# Fitting a nanobody to a Rieske domain

The target was a Rieske (2Fe-2S) domain protein from Pseudomonadota, a member of an iron-sulfur family known for electron transfer.

Target sequence: MSWIKTIETARLADEGVACAEAAGRRIAFYEVEGEFFATDDLCTHGRAFLSDGYLDGHMIECPLHQGLFDVRTGAPCGAPCTEAIRTYPVRVEDGVLHVMVEEG

The binder was a 123-residue nanobody with this starting sequence: QLQLVESGGGLVQAGGSLRLSCTASGFTRVMGWFRQGPGKEREFVASIIWSSGITNYADSVKGRFTISRDNAKNTLYLQMNSLKSEDTAVYYCAALRPGTRPFETDPEDYGYWGKGTRVTVSS

Predicted structure:
């Protein structure tokens, strides 16, 4: 487990969500009300990325199946999604997002 | 500033084919094609999510038109087959506004537009 430096917070300005790679994993970052969150980017039900989706409040909508996940917990919020998405600890240093990920 | 430049329009006989191109100076997560026929409103044709390649088509063009992209050339394509007279229009390349759901088809949800390329389908 280590903090991995990724992308600048400015990358979240337009959509509230952006992706990055950390330790071989594709990660989605979110900014909601000045707080930052991270999940796996790949949606649990398909070949779609959550960073291509739509963020409304703390809910990220998958672009393919419109499944909703709470970015704080990874919990699915109704059909068609039944599996939680993995979340990761996040911190910001000098305007850059860091994510805590197990290195393989 | 995202800039979009279409090319490939022209005169083609009904039943024929034409390929449109759109060269972009950068990309957003969704790009697409719209068209405006004589005396008509601008209407959605097709869109693609750039990263995943997932596509969306208007019912009137499904099975005849194919949207695609080439990352190496920063280029969006529209392959138009089995063309009909009602396909006559100015075709526009467009990019979705930030903060918009990816499969929206309303022109007002697209914030960046090319100047268009004319396609005329003759009988």
């Amino acid at each position: 487990m280590s903090w991995i430096k990724t992308i600048e917070t400015a990358r979240l300005a337009d959509e509230g969500v952006a992706c990055a790679e950390a330790a071989g994993r594709r990660i989605a970052f979110y900014e909601v009300e000045g707080e930052f969150f991270a999940t796996d980017d790949l949606c649990t039900h398909g070949r779609a990325f959550l960073s291509d989706g739509y963020l409304d409040g703390h809910m990220i909508e998958c672009p393919l199946h419109q499944g909703l996940f709470d970015v704080r917990t990874g919990a699915p919020c109704g059909a068609p999604c039944t599996e939680a998405i993995r979340t990761y600890p996040v911190r910001v240093e000098d305007g850059v997002l860091h994510v805590m990920v197990e290195e393989g | 500033q995202l800039q979009l430049v279409e090319s490939g329009g022209g005169l083609v006989q009904a039943g024929g084919s034409l390929r449109l191109s759109c060269t972009a100076s950068g990309f957003t997560r969704v790009m697409g094609w719209f068209r405006q026929g004589p005396g008509k409103e601008r209407e959605f044709v097709a869109s693609i999510i750039w990263s995943s390649g997932i596509t969306n088509y208007a019912d009137s063009v499904k099975g005849r038109f194919t949207i695609s992209r080439d990352n190496a050339k920063n280029t969006l394509y529209l392959q138009m087959n089995s063309l009909k007279s009602e396909d006559t229009a100015v075709y526009y390349c467009a990019a979705l506004r930030p903060g918009t759901r990816p499969f929206e088809t309303d022109p007002e949800d697209y914030g960046y537009w090319g100047k268009g390329t004319r396609v005329t389908v003759s009988s």

The site lay mostly on loops and neighbouring strands. It included the acidic target residues D14, E15, D52 and E61, along with the more hydrophobic A48, F49, Y54, P63 and L64. Numbering here is sequential along each chain and follows no antibody scheme.

All structures and binding outcomes were computed, not measured. Each variant was built on and compared with the best design so far, called the reference, which was initially the starting nanobody.

## Around the target's A48, D52 and E61

The first substitution, I54V, shortened a binder isoleucine that rested against the target's A48 and L64. With this variant, binding was expected to decrease relative to the reference. The complex could not be modelled with confidence. Valine is just one carbon smaller, so the extra reach of isoleucine may have mattered on this hydrophobic patch.

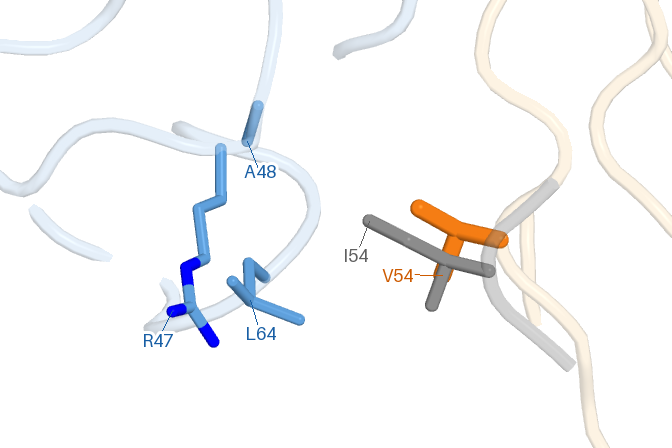
I54V near target R47, A48 and L64, with the old side chain in gray, the new one in orange and target residues in blue. Only one of the repeated predictions is pictured each time, with dashes for its possible hydrogen bonds; only those that persist from model to model count as bonds in the text.

R29G removed a binder arginine that formed a salt bridge with target E15 and leaned on D52. With this change, the complex was predicted to form far less readily, and no reliable binding arrangement emerged. Glycine offers neither charge nor reach, which probably left both acidic residues without an important partner.

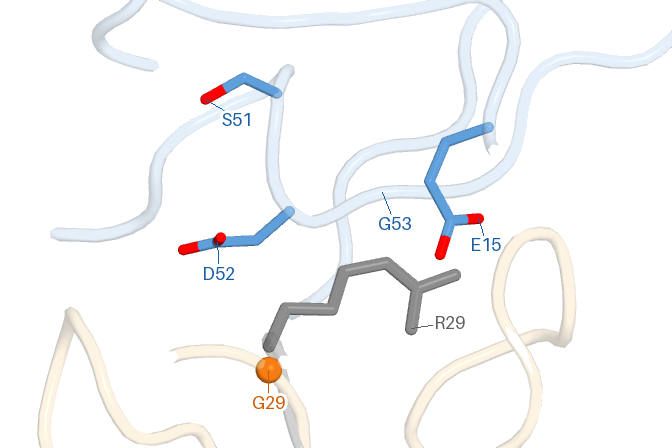
R29G laid onto the earlier design's pose, with target E15, S51, D52 and G53.

R101D reversed the charge of a binder residue that lay against target Y54 and E61 and made a salt bridge to the latter. Relative to the reference, it made the predicted interaction much weaker. The nanobody's placement became uncertain, plausibly because a short, negative side chain would repel E61 and cover little of Y54.

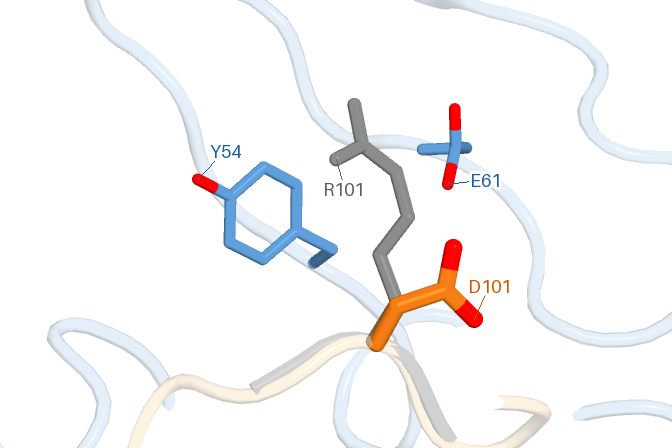
R101D laid onto the earlier design's pose, with target Y54 and E61.

## Along the target's D14 and E15

R97H replaced a binder arginine that had no lasting contact with the target. After the substitution, the computed affinity was about the same, and the reference was kept. Histidine made no steady contact either, suggesting that an arginine mattered only where it could reach a partner.

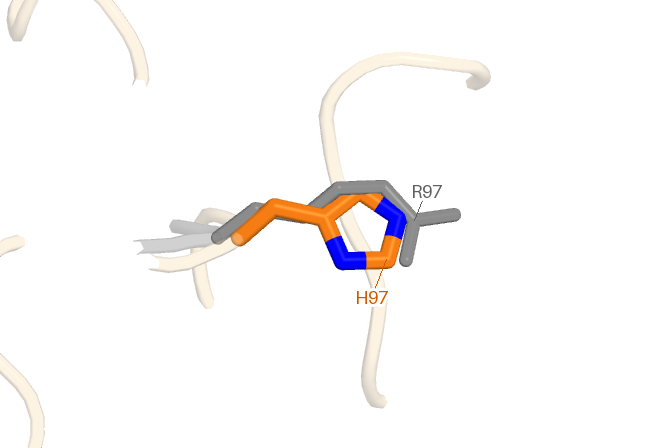
R97H, with no target residue close enough to be drawn.

The next variant combined P98K, G99R, F103S and E104L. In the binder, P98 touched target D14, the G99 backbone hydrogen-bonded to E15, F103 grazed P63 and Q66, and E104 had no steady partner. When it came to this combination, predicted binding got worse. There was no dependable model of the new contacts, and the loss could not be assigned to any one substitution.

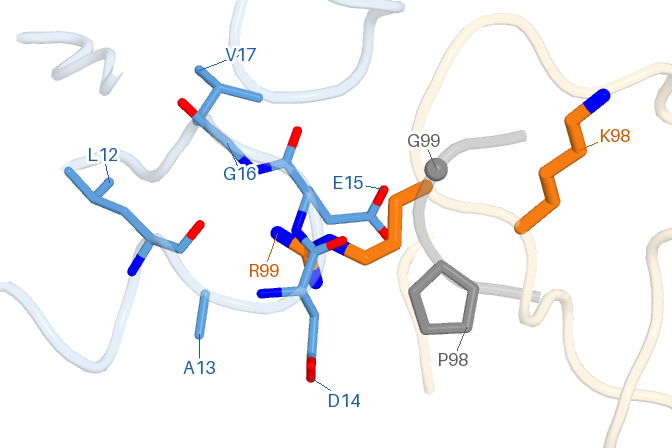
G99R and P98K laid onto the earlier design's pose, with target residues L12 through V17.

G99R was then made alone, at the binder glycine whose backbone bonded to target E15. Applied by itself, it yielded a binder predicted to be tighter, which became the reference. R99 kept that backbone bond, added a hydrogen bond to the backbone of target D14 and settled against E15. A long, positive side chain likely suited this acidic loop, a benefit that had been hidden in the combined variant.

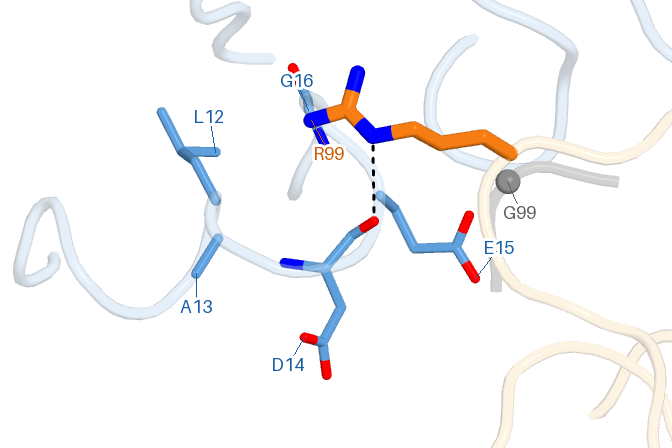
G99R beside target L12, A13, D14, E15 and G16.

With R99 in place, R29K exchanged one positive residue for another. The binder's R29 lay against target E15 and D52, formed a salt bridge with E15 and hydrogen-bonded to the backbones of D52 and G53. Once lysine was introduced, binding was expected to increase, and K29 was carried forward.

Lysine retained the salt bridge, the contact with D52 and the bond to G53. It gained no new partner, so the contacts did not explain the improvement, though its slimmer tip may have fitted more easily.

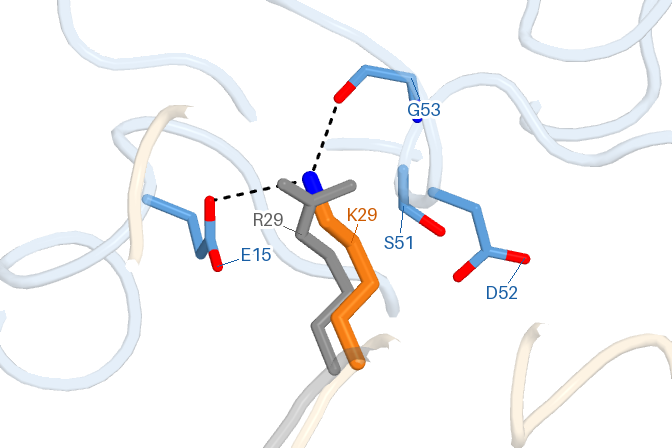
R29K beside target E15, S51, D52 and G53.

R99G took away the binder arginine that engaged target D14 and E15, while leaving K29. On returning to glycine, the binder was predicted to form its complex less readily, so R99 stayed. Only the backbone bond to E15 survived at this position, and binder R101 also lost its packing against target E61. The arginine therefore appeared useful with either positive residue at position 29.

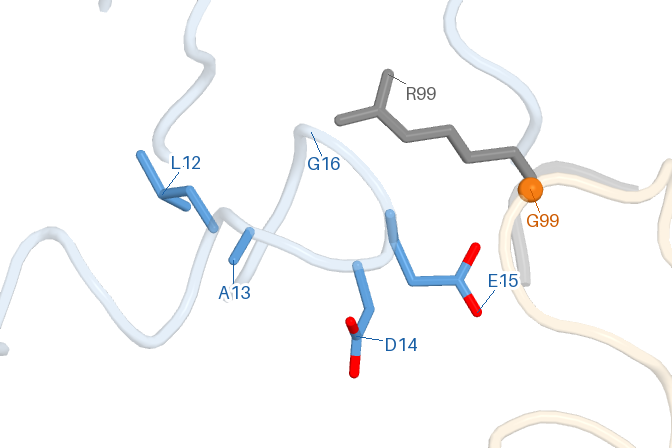
R99G beside target L12, A13, D14, E15 and G16.

## Between the target's D52 and P63

I49N put a polar amide in place of a binder isoleucine that sat against target D52. Compared with the reference, it made the modelled interaction far weaker, with no trustworthy placement of the nanobody. Although D52 is charged, the useful feature of I49 was probably its nonpolar shape.

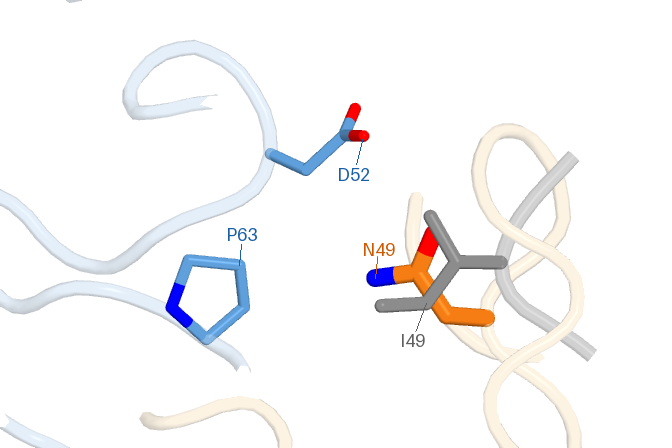
I49N near target D52 and P63.

I49M replaced the same isoleucine beside target D52 with a longer, flexible hydrophobic residue. After this substitution, the predicted affinity was lower. Methionine reached both D52 and P63, but binder I54 lost its packing against target A48, as did binder R101 against target E61. The extra local contact may have come at the cost of shifting the rest of the interface.

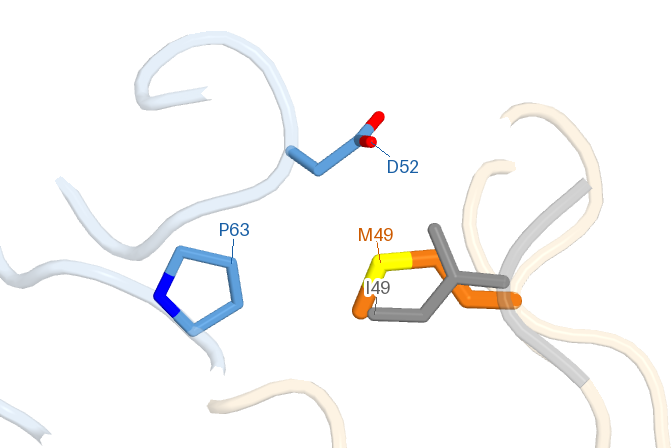
I49M near target D52 and P63.

R101W placed a large aromatic ring where the binder's arginine had contacted target Y54 and paired with E61. Here, computed binding got much worse, and no convincing complex was found. Tryptophan could in principle lie against a tyrosine, but it cannot form a salt bridge. Together with R101D, this suggested a need for a long, positive side chain.

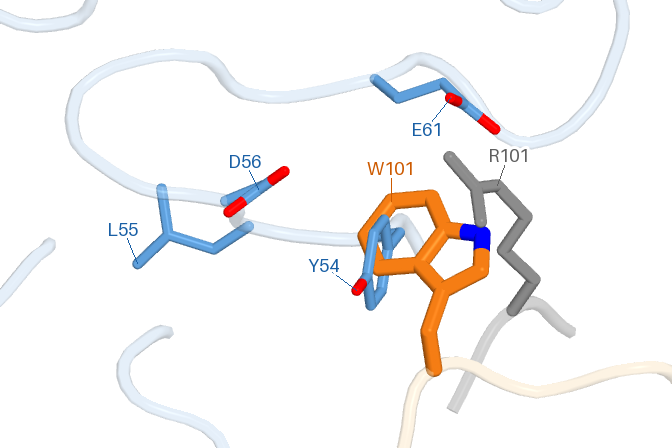
R101W laid onto the earlier design's pose, with target Y54, L55, D56 and E61.

## The D14 loop and its surroundings

P98K changed the binder proline that rested on target D14. It yielded a binder predicted to be roughly equivalent to the reference and was not adopted. Lysine kept the contact and added a salt bridge to D14, but binder S52 and I54 lost their respective contacts with target F49 and L64. The gain and the losses may have cancelled.

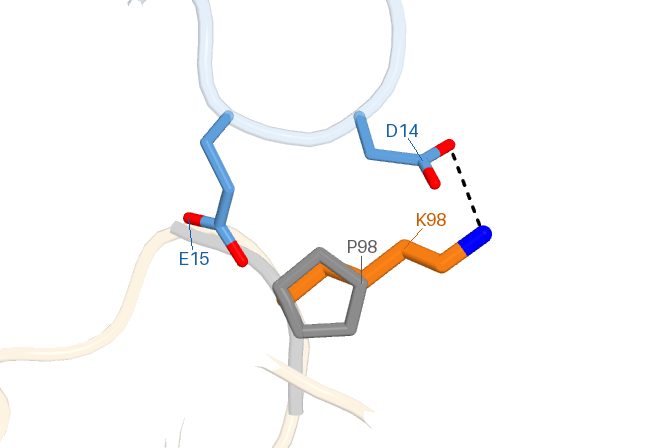
P98K beside target D14 and E15.

R99Y substituted tyrosine for the binder arginine that hydrogen-bonded to target D14 and E15 and lay along E15. With this variant, binding was expected to decrease sharply. Tyrosine touched D14, E15 and G16, kept the backbone bond to E15 and added a bond to the G16 backbone. Those contacts apparently could not make up for losing the positive charge and the bond to the D14 backbone. Because glycine had cost less, the ring's bulk may also have been a burden.

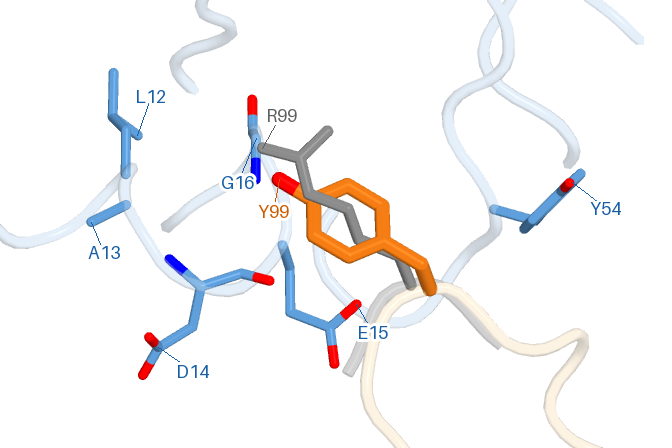
R99Y with target residues L12 through G16 and Y54.

K29Y, S51Y, I54N and R99I came together. Binder K29 had paired with target E15 and contacted D52 and G53, while binder S51 hydrogen-bonded to D52. The binder's I54 had covered target A48 and L64, and its R99 held D14 and E15. With all four changes, the complex was predicted to form far less readily, and its geometry was unresolved. Losing two positive charges, crowding a small polar position and making a hydrophobic contact polar could each have contributed.

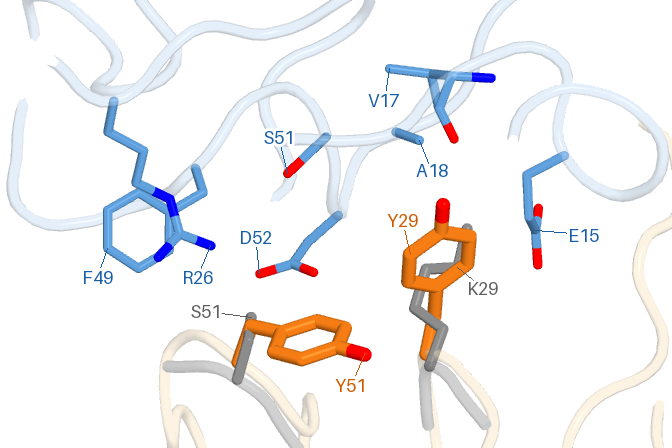
K29Y and S51Y laid onto the earlier design's pose, with target E15, V17, A18, R26, F49, S51 and D52.

## Around the target's P63 and Q66

Another variant combined T100V, P102W, D106G and D109L. Binder T100 only brushed target Y54, P102 sat against target P63, and neither aspartate had a steady target contact. Relative to the reference, the set made the predicted interaction stronger, and all four substitutions were carried forward.

W102 stayed against P63 and added a hydrogen bond to its backbone, while V100 still only brushed Y54, and G106 and L109 found no steady partners. Elsewhere, binder K29 gained packing against target E15, and binder F103 against target Q66. Tryptophan offers a broad surface and a hydrogen-bond donor that proline lacks, and removing two negative charges may have eased the approach to an acidic site. No variant separated these effects.

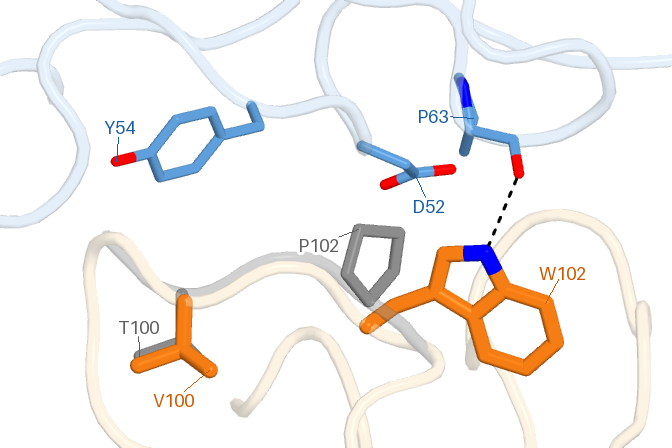
P102W and T100V near target D52, Y54 and P63.

On this new reference, R99S shortened the binder arginine that bonded to target D14 and E15 and rested along E15. Afterward, the predicted affinity was lower. Serine preserved both hydrogen bonds but lost the packing against E15, which suggested that arginine's length and charge mattered beyond those bonds.

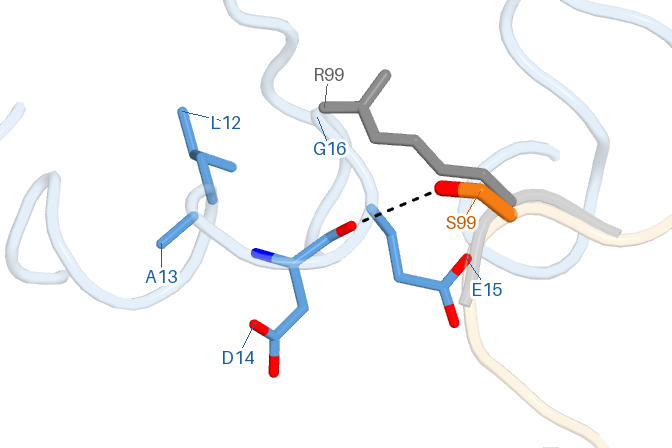
R99S beside target L12, A13, D14, E15 and G16.

K29R, P98K, F103L and G106D were made together. In the reference, binder K29 lay against target E15 and D52 and hydrogen-bonded to the backbone of target S51. Binder P98 touched D14, F103 touched Q66, and G106 had no steady partner. For this set, predicted binding got far worse, and the nanobody could not be placed reliably. The earlier preference for lysine at position 29 made K29R one suspect, but the lost aromatic ring or the restored negative charge could also have mattered.

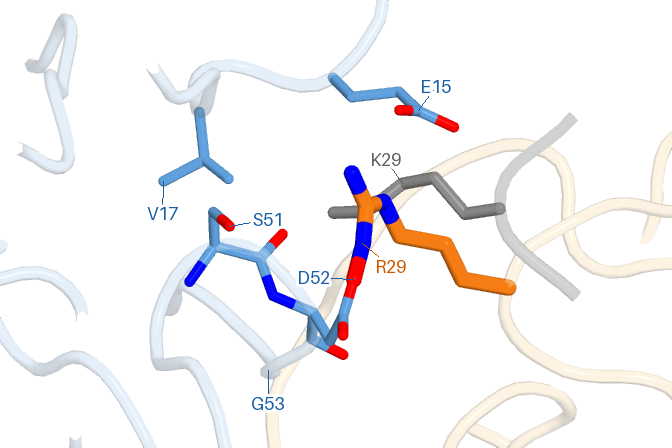
K29R near target E15, V17, S51, D52 and G53.

## The whole interface

The best design carried R29K, G99R, T100V, P102W, D106G and D109L. It was predicted to bind far better than the starting nanobody, and its interface was modelled with confidence.

Final sequence: QLQLVESGGGLVQAGGSLRLSCTASGFTKVMGWFRQGPGKEREFVASIIWSSGITNYADSVKGRFTISRDNAKNTLYLQMNSLKSEDTAVYYCAALRPRVRWFETGPELYGYWGKGTRVTVSS

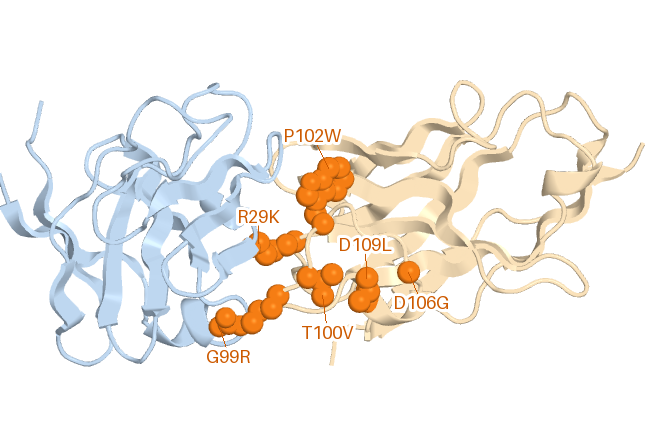
The final complex, with the target in pale blue, the binder in pale orange and side chains that differ from the start as orange spheres.

The predictions favored long, positive side chains at three binder positions: lysine at 29 against target E15 and D52, arginine at 99 along D14 and E15, and arginine at 101 across Y54 and E61. Placement seemed to count for more than charge alone, since removing arginine at binder position 97 or adding lysine at 98 changed little.

Around these charges, the models favored isoleucine at binder position 49, against target D52 and P63, and at 54, against A48. The best design also used a small hydrogen-bonding serine at 51 for target D52, serine at 52 against F49, proline at 98 against D14, and aromatic rings at 102 and 103 against P63 and Q66. Support for the tryptophan at 102, and for dropping the aspartates at 106 and 109, came only from a combined variant.

The changes to avoid, according to the predictions, were removing the positive charge at binder positions 29, 99 or 101, putting an aromatic ring at 99 or 101, shortening I54, and replacing I49 with a polar or longer side chain. A new contact was not enough to improve predicted binding when others were lost along with it.